Researcher: The target is an ABC transporter ATP-binding protein from Gemmatimonadota: MPPILTVDALEVRFPAFHLGPLSFSIHGGETVALLGANAAGKTTLLRAVTDRLHDRTGTIALAGRDIRTAPPAWRARIGFASEAPLADPALRVREWLAFLADVYPTWNRTEAAALVERLGVDPSLRISALSRGSQVKVAFIAAEAYRPDLLVLDEPTNGLDPVVRMDFLALLRERFNNAPDRALLFSSHLLEDVEALCDRALLIRDGQLLHELSGTQLSEARAEGRLTSVVADALRSTA

The starting minibinder is: MFDEQSRRLQDLLEQMASDYERLRRYASRDEARRLEELMRRFEEVIDRASSFFDQEDLVALFSIRQRFKDEVRRIRRR

This is the structural model for those sequences.
Amino acid sequence: MPPILTVDALEVRFPAFHLGPLSFSIHGGETVALLGANAAGKTTLLRAVTDRLHDRTGTIALAGRDIRTAPPAWRARIGFASEAPLADPALRVREWLAFLADVYPTWNRTEAAALVERLGVDPSLRISALSRGSQVKVAFIAAEAYRPDLLVLDEPTNGLDPVVRMDFLALLRERFNNAPDRALLFSSHLLEDVEALCDRALLIRDGQLLHELSGTQLSEARAEGRLTSVVADALRSTA
Amino acid sequence: MFDEQSRRLQDLLEQMASDYERLRRYASRDEARRLEELMRRFEEVIDRASSFFDQEDLVALFSIRQRFKDEVRRIRRR
Repeated sequence: MPPILTVDALEVRFPAFHLGPLSFSIHGGETVALLGANAAGKTTLLRAVTDRLHDRTGTIALAGRDIRTAPPAWRARIGFASEAPLADPALRVREWLAFLADVYPTWNRTEAAALVERLGVDPSLRISALSRGSQVKVAFIAAEAYRPDLLVLDEPTNGLDPVVRMDFLALLRERFNNAPDRALLFSSHLLEDVEALCDRALLIRDGQLLHELSGTQLSEARAEGRLTSVVADALRSTA
Repeated sequence: MFDEQSRRLQDLLEQMASDYERLRRYASRDEARRLEELMRRFEEVIDRASSFFDQEDLVALFSIRQRFKDEVRRIRRR
């Protein structure tokens, strides 16, 4: 089965920071964590794979087509929810979602409504009246309800209280469990998120992909009570 | 290159233009100018984004259209 995402020799250079070169792929049915400390390059990598960062080298292919040369409609195959707040504080949630439903041909109104209910978002509120956690939930709904092939979430649990965080992770797991035509890529600095959600983890430090941990390796480390030490050793290694 | 999202946004601009044409004879000079400016700004974002619309573009387009609809509603109430 061909991968949904292929990243080959991706490199981004800033004056004080260098991402890559790094390579990896994501297949349908996978939930993949990008795990690392803040400033490790997680957001830079996610911006590159969602084509929000054009000054880069290497190849990023979505469903077999290079995202730089694919038709613009190909971008509907990627959903992206960033940590950045929504731009217009005057928007009501329901008005924003209705607008997106008008412009995305694959928007699923039933799923959007179910997500609003499940995540406890009041659609009558203005975005400016929402807590940060609720703004993250609205951004997630906006990125998910048109059913992209790849959903990309940048620190999706940051700003959520522990109970809400666990409920959100459970929802993500339910949605991506048995979804062989879709994949989830999310960044986190929290091992608990990896334990709760992912099938694989990509460990990143100082702009370099240090290790990839398979679902088998994660399960074995967890069963042996070594998951924290395995992740810590991998993040310390310069291999 | 076909872009269905861009076509749907052009359809929204055409809806705004239709609403304006039905209202223009009832709008003051200042009201007409504001509505025309909002349509112009909407079209500029569509043109600038060309064939790729990120979330920030979509938020701008929504905000412009919502302001247009609010102004139309205000004029109809008078």

Modeller: All structures and binding effects here are computed rather than measured, and may be mistaken.

Researcher: What about changing the binder's D to N at position 3 and R to E at position 8?

Modeller: D3 grazes target P72, while R8 hydrogen-bonds to the target's D102 backbone and rests against V103 and P105. The variant is predicted to bind far worse, with no reliable pose. Placing an acid near target D102 may be responsible, though neither change is isolated.

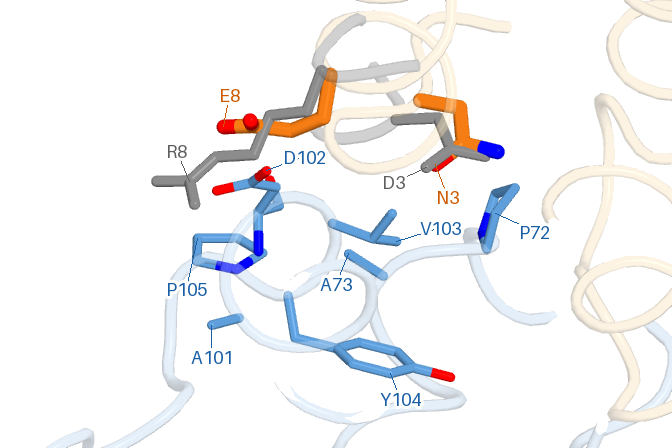
R to E at position 8 and D to N at position 3 near target P72, D102 and P105, with old side chains gray, new ones orange and target residues blue. The close-ups each come from a single predicted structure, whose polar contacts are dashed; the text goes by what most predictions agree on, which may be fewer bonds.

Researcher: And Q to V at position 5?

Modeller: Q5 brushes target V103 and Y104. Predicted binding holds level, so the template stays. Valine packs against both, apparently adding little.

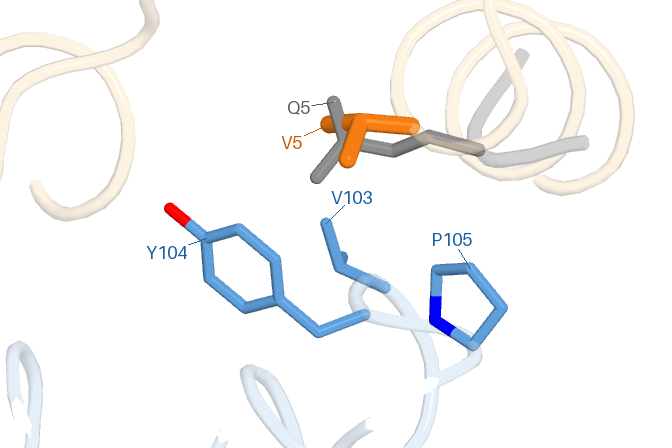
Q to V at position 5, beside target V103 and Y104.

Researcher: Q to A at position 55?

Modeller: Q55 lightly touches target R52, F80, L86 and W96. The variant performs similarly in silico. Alanine makes no lasting contact, suggesting this glutamine is dispensable.

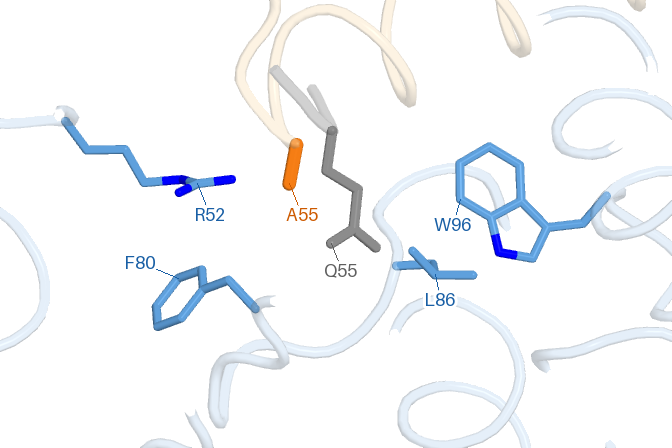
Q to A at position 55, near target R52, F80, L86 and W96.

Researcher: How does F to K at position 62 fare?

Modeller: F62 sits against target L91, E95, W96 and F99. The modelled interface deteriorates sharply, leaving no dependable pose. This largely hydrophobic patch probably resists burying a charge.

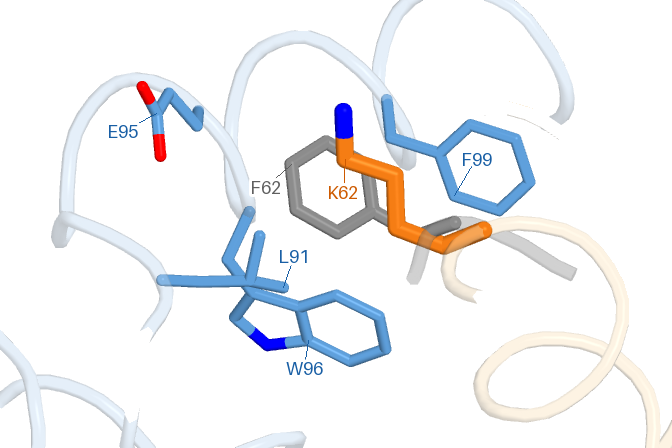
F to K at position 62, facing target L91, E95, W96 and F99.

Researcher: E to R at position 4?

Modeller: E4 leans on target P105. The variant underperforms in silico. Its placement is uncertain, so contacts offer no explanation.

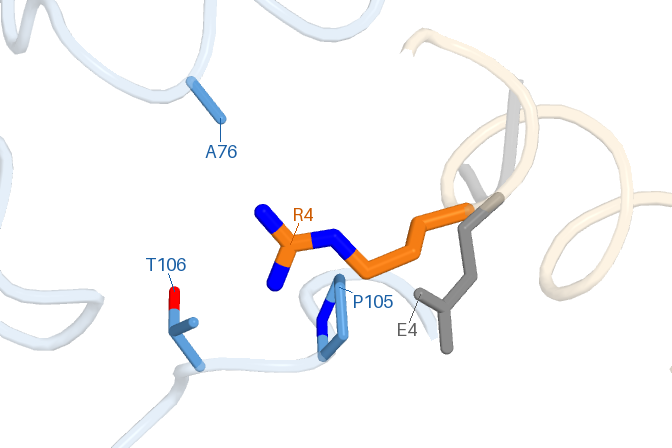
E to R at position 4, overlaid on the template's pose near target P105.

Researcher: Suppose Q to V at position 5 accompanies S to T at position 51?

Modeller: Q5 skims target V103 and Y104, and S51 meets target P72. Predicted binding is essentially unchanged. Valine contacts target V103 while threonine only grazes P72 and R75, perhaps an even trade.

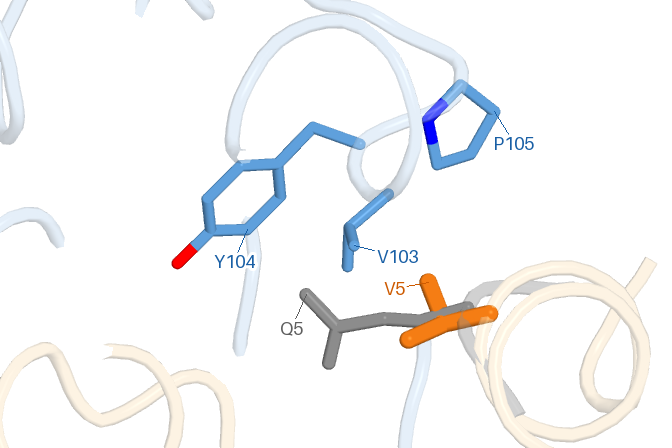
Q to V at position 5, with target V103, Y104 and P105.

Researcher: F to R at position 62, with Q to N at position 66?

Modeller: F62 covers the patch around target W96, and Q66 just reaches target E95. The pair is predicted to bind much worse, without a credible pose. As with lysine, charge at position 62 is the likely problem.

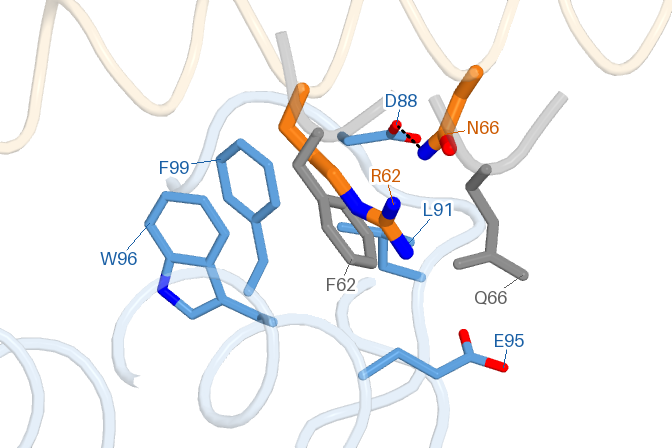
F to R at position 62 and Q to N at position 66, near target E95, W96 and F99.

Researcher: L to V at position 9, plus R to K at position 65?

Modeller: L9 presses on target F99 and V103, while R65 brushes F99. The modelled interface deteriorates, and no clear pose emerges. The shorter side chains may reach the target less well.

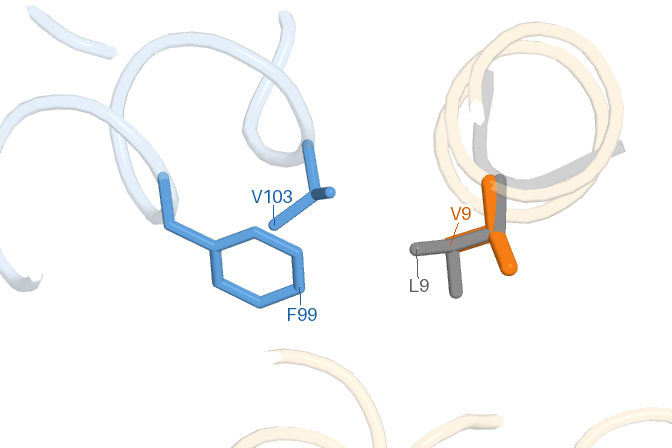
L to V at position 9, beside target F99 and V103.

Researcher: What of L to Y at position 12 and L to V at position 58?

Modeller: Both leucines contact target F99, and L58 also meets target W96, L100 and Y104. This variant underperforms in silico, with no trustworthy pose. Valine might underfill that patch, or tyrosine might crowd it.

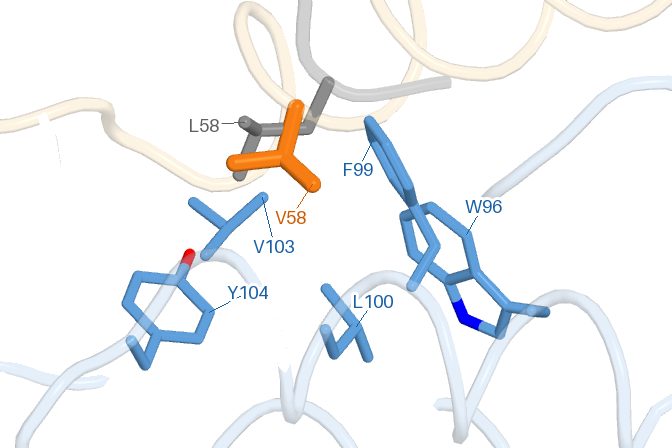
L to V at position 58, among target W96, F99, L100 and Y104.

Researcher: L to N at position 9, with F to A at position 62?

Modeller: L9 lies against target F99 and V103, and F62 against target L91, E95, W96 and F99. The modelled interface improves, making this the template. N9 only skims target V103, but A62 still packs against W96 and F99. Binder F53 gains contact with target Y104, and binder L61 with target F99. A small, uncharged residue at 62 may let the helices settle differently, though either change could be responsible.

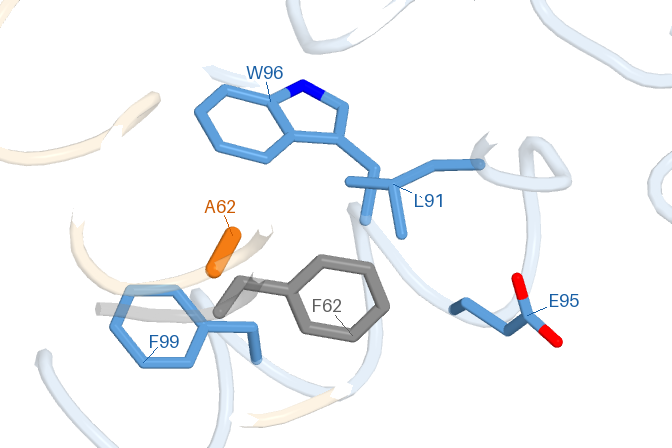
F to A at position 62, facing target W96 and F99.

Researcher: On that template, F to Y at position 52?

Modeller: F52 grazes target H54 and R75. The variant is predicted to bind better and becomes the template. Tyrosine packs against target R75, whose charged group plausibly suits a more polar ring.

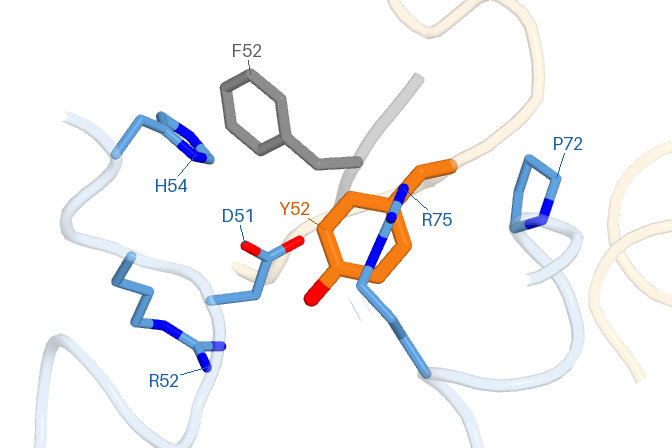
F to Y at position 52, near target H54 and R75.

Researcher: F to K at position 2, and R to Q at position 65?

Modeller: F2 has no stable contact, whereas R65 now rests on target F99 and forms a salt bridge with D102. The modelled interface deteriorates severely. K2 stays unengaged and Q65 merely brushes target F99, so losing arginine's bridge and packing is the likelier cause.

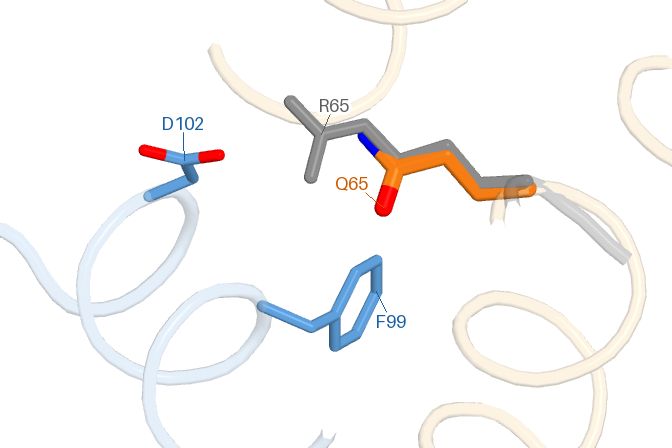
R to Q at position 65, beside target F99 and D102.

Researcher: L to M at position 12, with R to H at position 67?

Modeller: L12 contacts target F99, and R67 forms a salt bridge with target D88. Predicted binding scarcely moves, and the template stays. Methionine reaches target F99 and D102, while histidine loses the bridge. Either that bridge matters little or other contacts compensate.

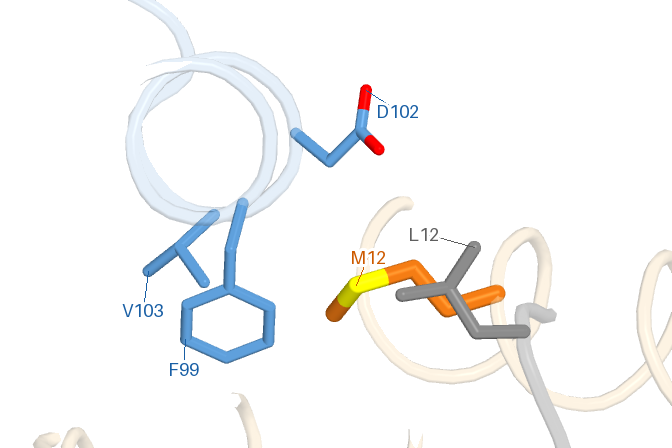
L to M at position 12, near target F99 and D102.

Researcher: Q to N at position 5, and Q to Y at position 66?

Modeller: Q5 now sits on target V103, and Q66 on target L91 and E95. The variant roughly ties in silico and is not kept. The pose shifts, with N5 grazing target P72. Y66 keeps both partners and hydrogen-bonds to target R126, a gain possibly offset by contacts lost along the binder's first helix.

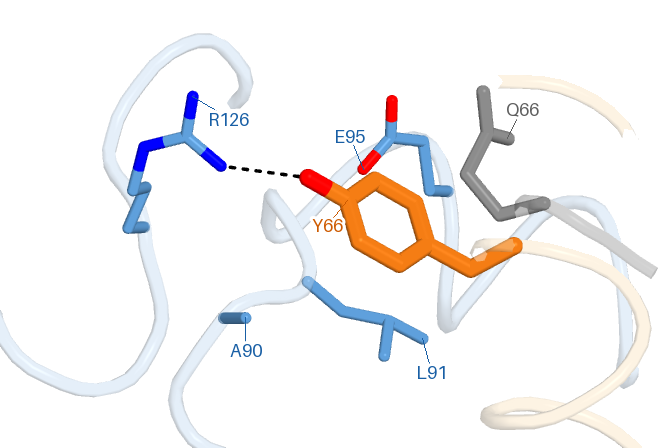
Q to Y at position 66, with target L91, E95 and R126.

Researcher: How about S to R at position 6 and L to G at position 61?

Modeller: S6 makes no persistent contact, and L61 leans on target F99. The variant outperforms the template in silico and replaces it. R6 stays unengaged and G61 hardly reaches target F99, but the pose shifts, bringing binder F42 and I46 onto that ring. Removing leucine may make room for the second helix, although neither change is tested alone.

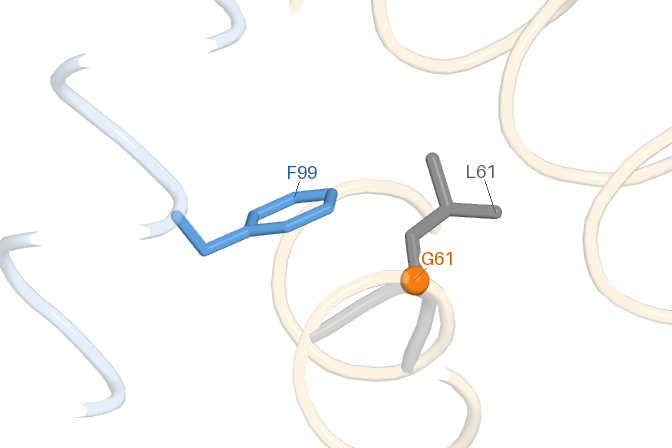
L to G at position 61, beside target F99.

Researcher: L to F at position 12, plus F to M at position 42?

Modeller: L12 now meets target D102, and F42 meets target F99. The pair is predicted to bind far worse. F12 contacts target F99, D102 and V103, but binder M42 and I46 lose hold of F99. The new ring apparently cannot replace the second helix's packing.

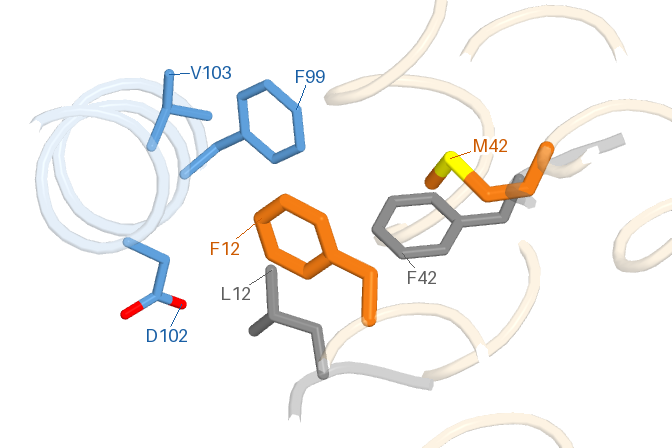
L to F at position 12 and F to M at position 42, near target F99, D102 and V103.

Researcher: R to E at position 8, with D to E at position 54?

Modeller: R8 rests on target P105, and D54, in a loop, skims target R75. The modelled interface deteriorates greatly. E8 only brushes target D102 and P105, and E54 target R52 and H54. Repulsion from target D102 would fit both variants carrying E8.

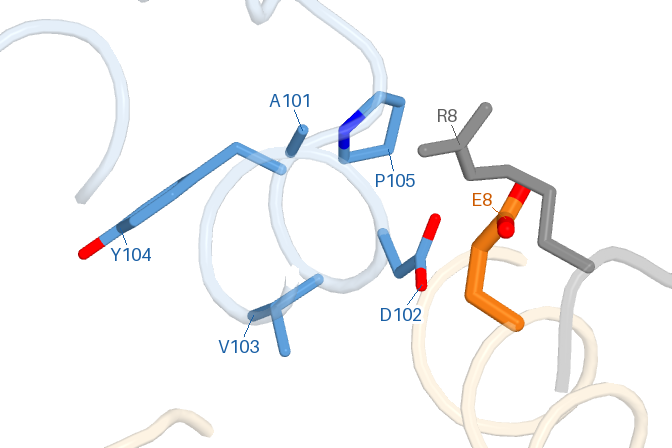
R to E at position 8, near target D102 and P105.

Researcher: Y to W at position 52, and V to T at position 59?

Modeller: Y52 now contacts target P72, and V59 target A87, D88 and W96. Predicted binding is about equal, so the template stands. W52 reaches target F99 and V103, with a backbone hydrogen bond to Y104, while T59 retains only target D88. Gains and losses may cancel.

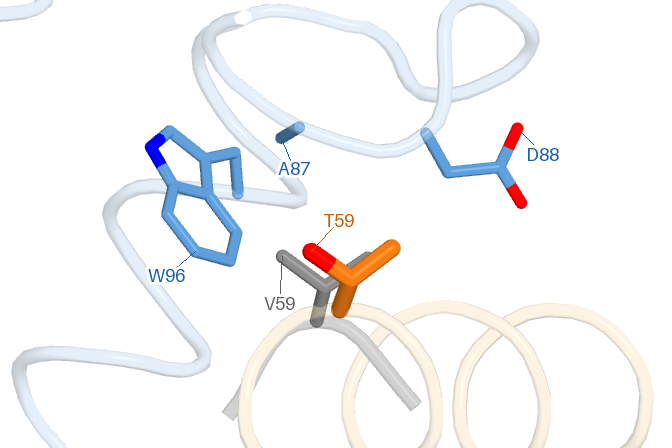
V to T at position 59, beside target A87, D88 and W96.

Researcher: Which design comes out best?

Modeller: The template carrying R6, N9, Y52, G61 and A62, which has a confidently modelled interface and is predicted to bind far better than the start: MFDEQRRRNQDLLEQMASDYERLRRYASRDEARRLEELMRRFEEVIDRASSYFDQEDLVAGASIRQRFKDEVRRIRRR

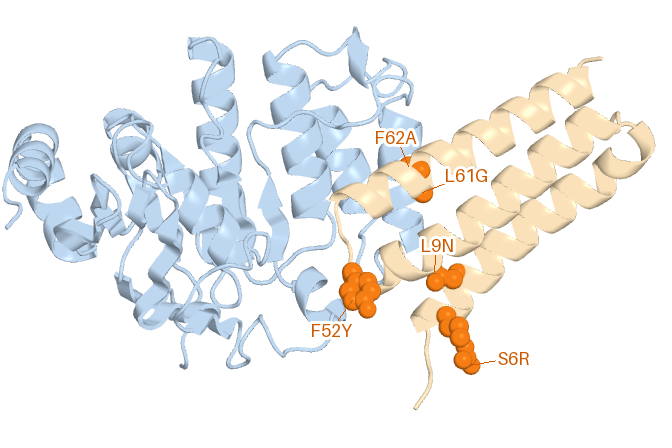
The final complex, with the target pale blue, the binder pale orange and changed side chains as orange spheres.

Researcher: So what does this target want from a binder?

Modeller: The predictions favor hydrophobic cover over target W96, F99, L100, V103 and Y104, supplied by binder F42, I46, F53, L58, V59 and A62. Small residues suit positions 61 and 62, though each arrives with a second change. Tyrosine beats phenylalanine at 52, the only gain from a single change. Around this core, binder R65 forms a salt bridge with target D102, binder S63 and Q66 hydrogen-bond to target D88 and E95 respectively, and binder R8 rests on target P105.

The predictions argue against positive charge at 62 and arginine at 4. Less certainly, since the changes come in pairs, they disfavor glutamate at 8, aromatic rings at 12, a shorter side chain at 58, and replacing binder F42 or R65.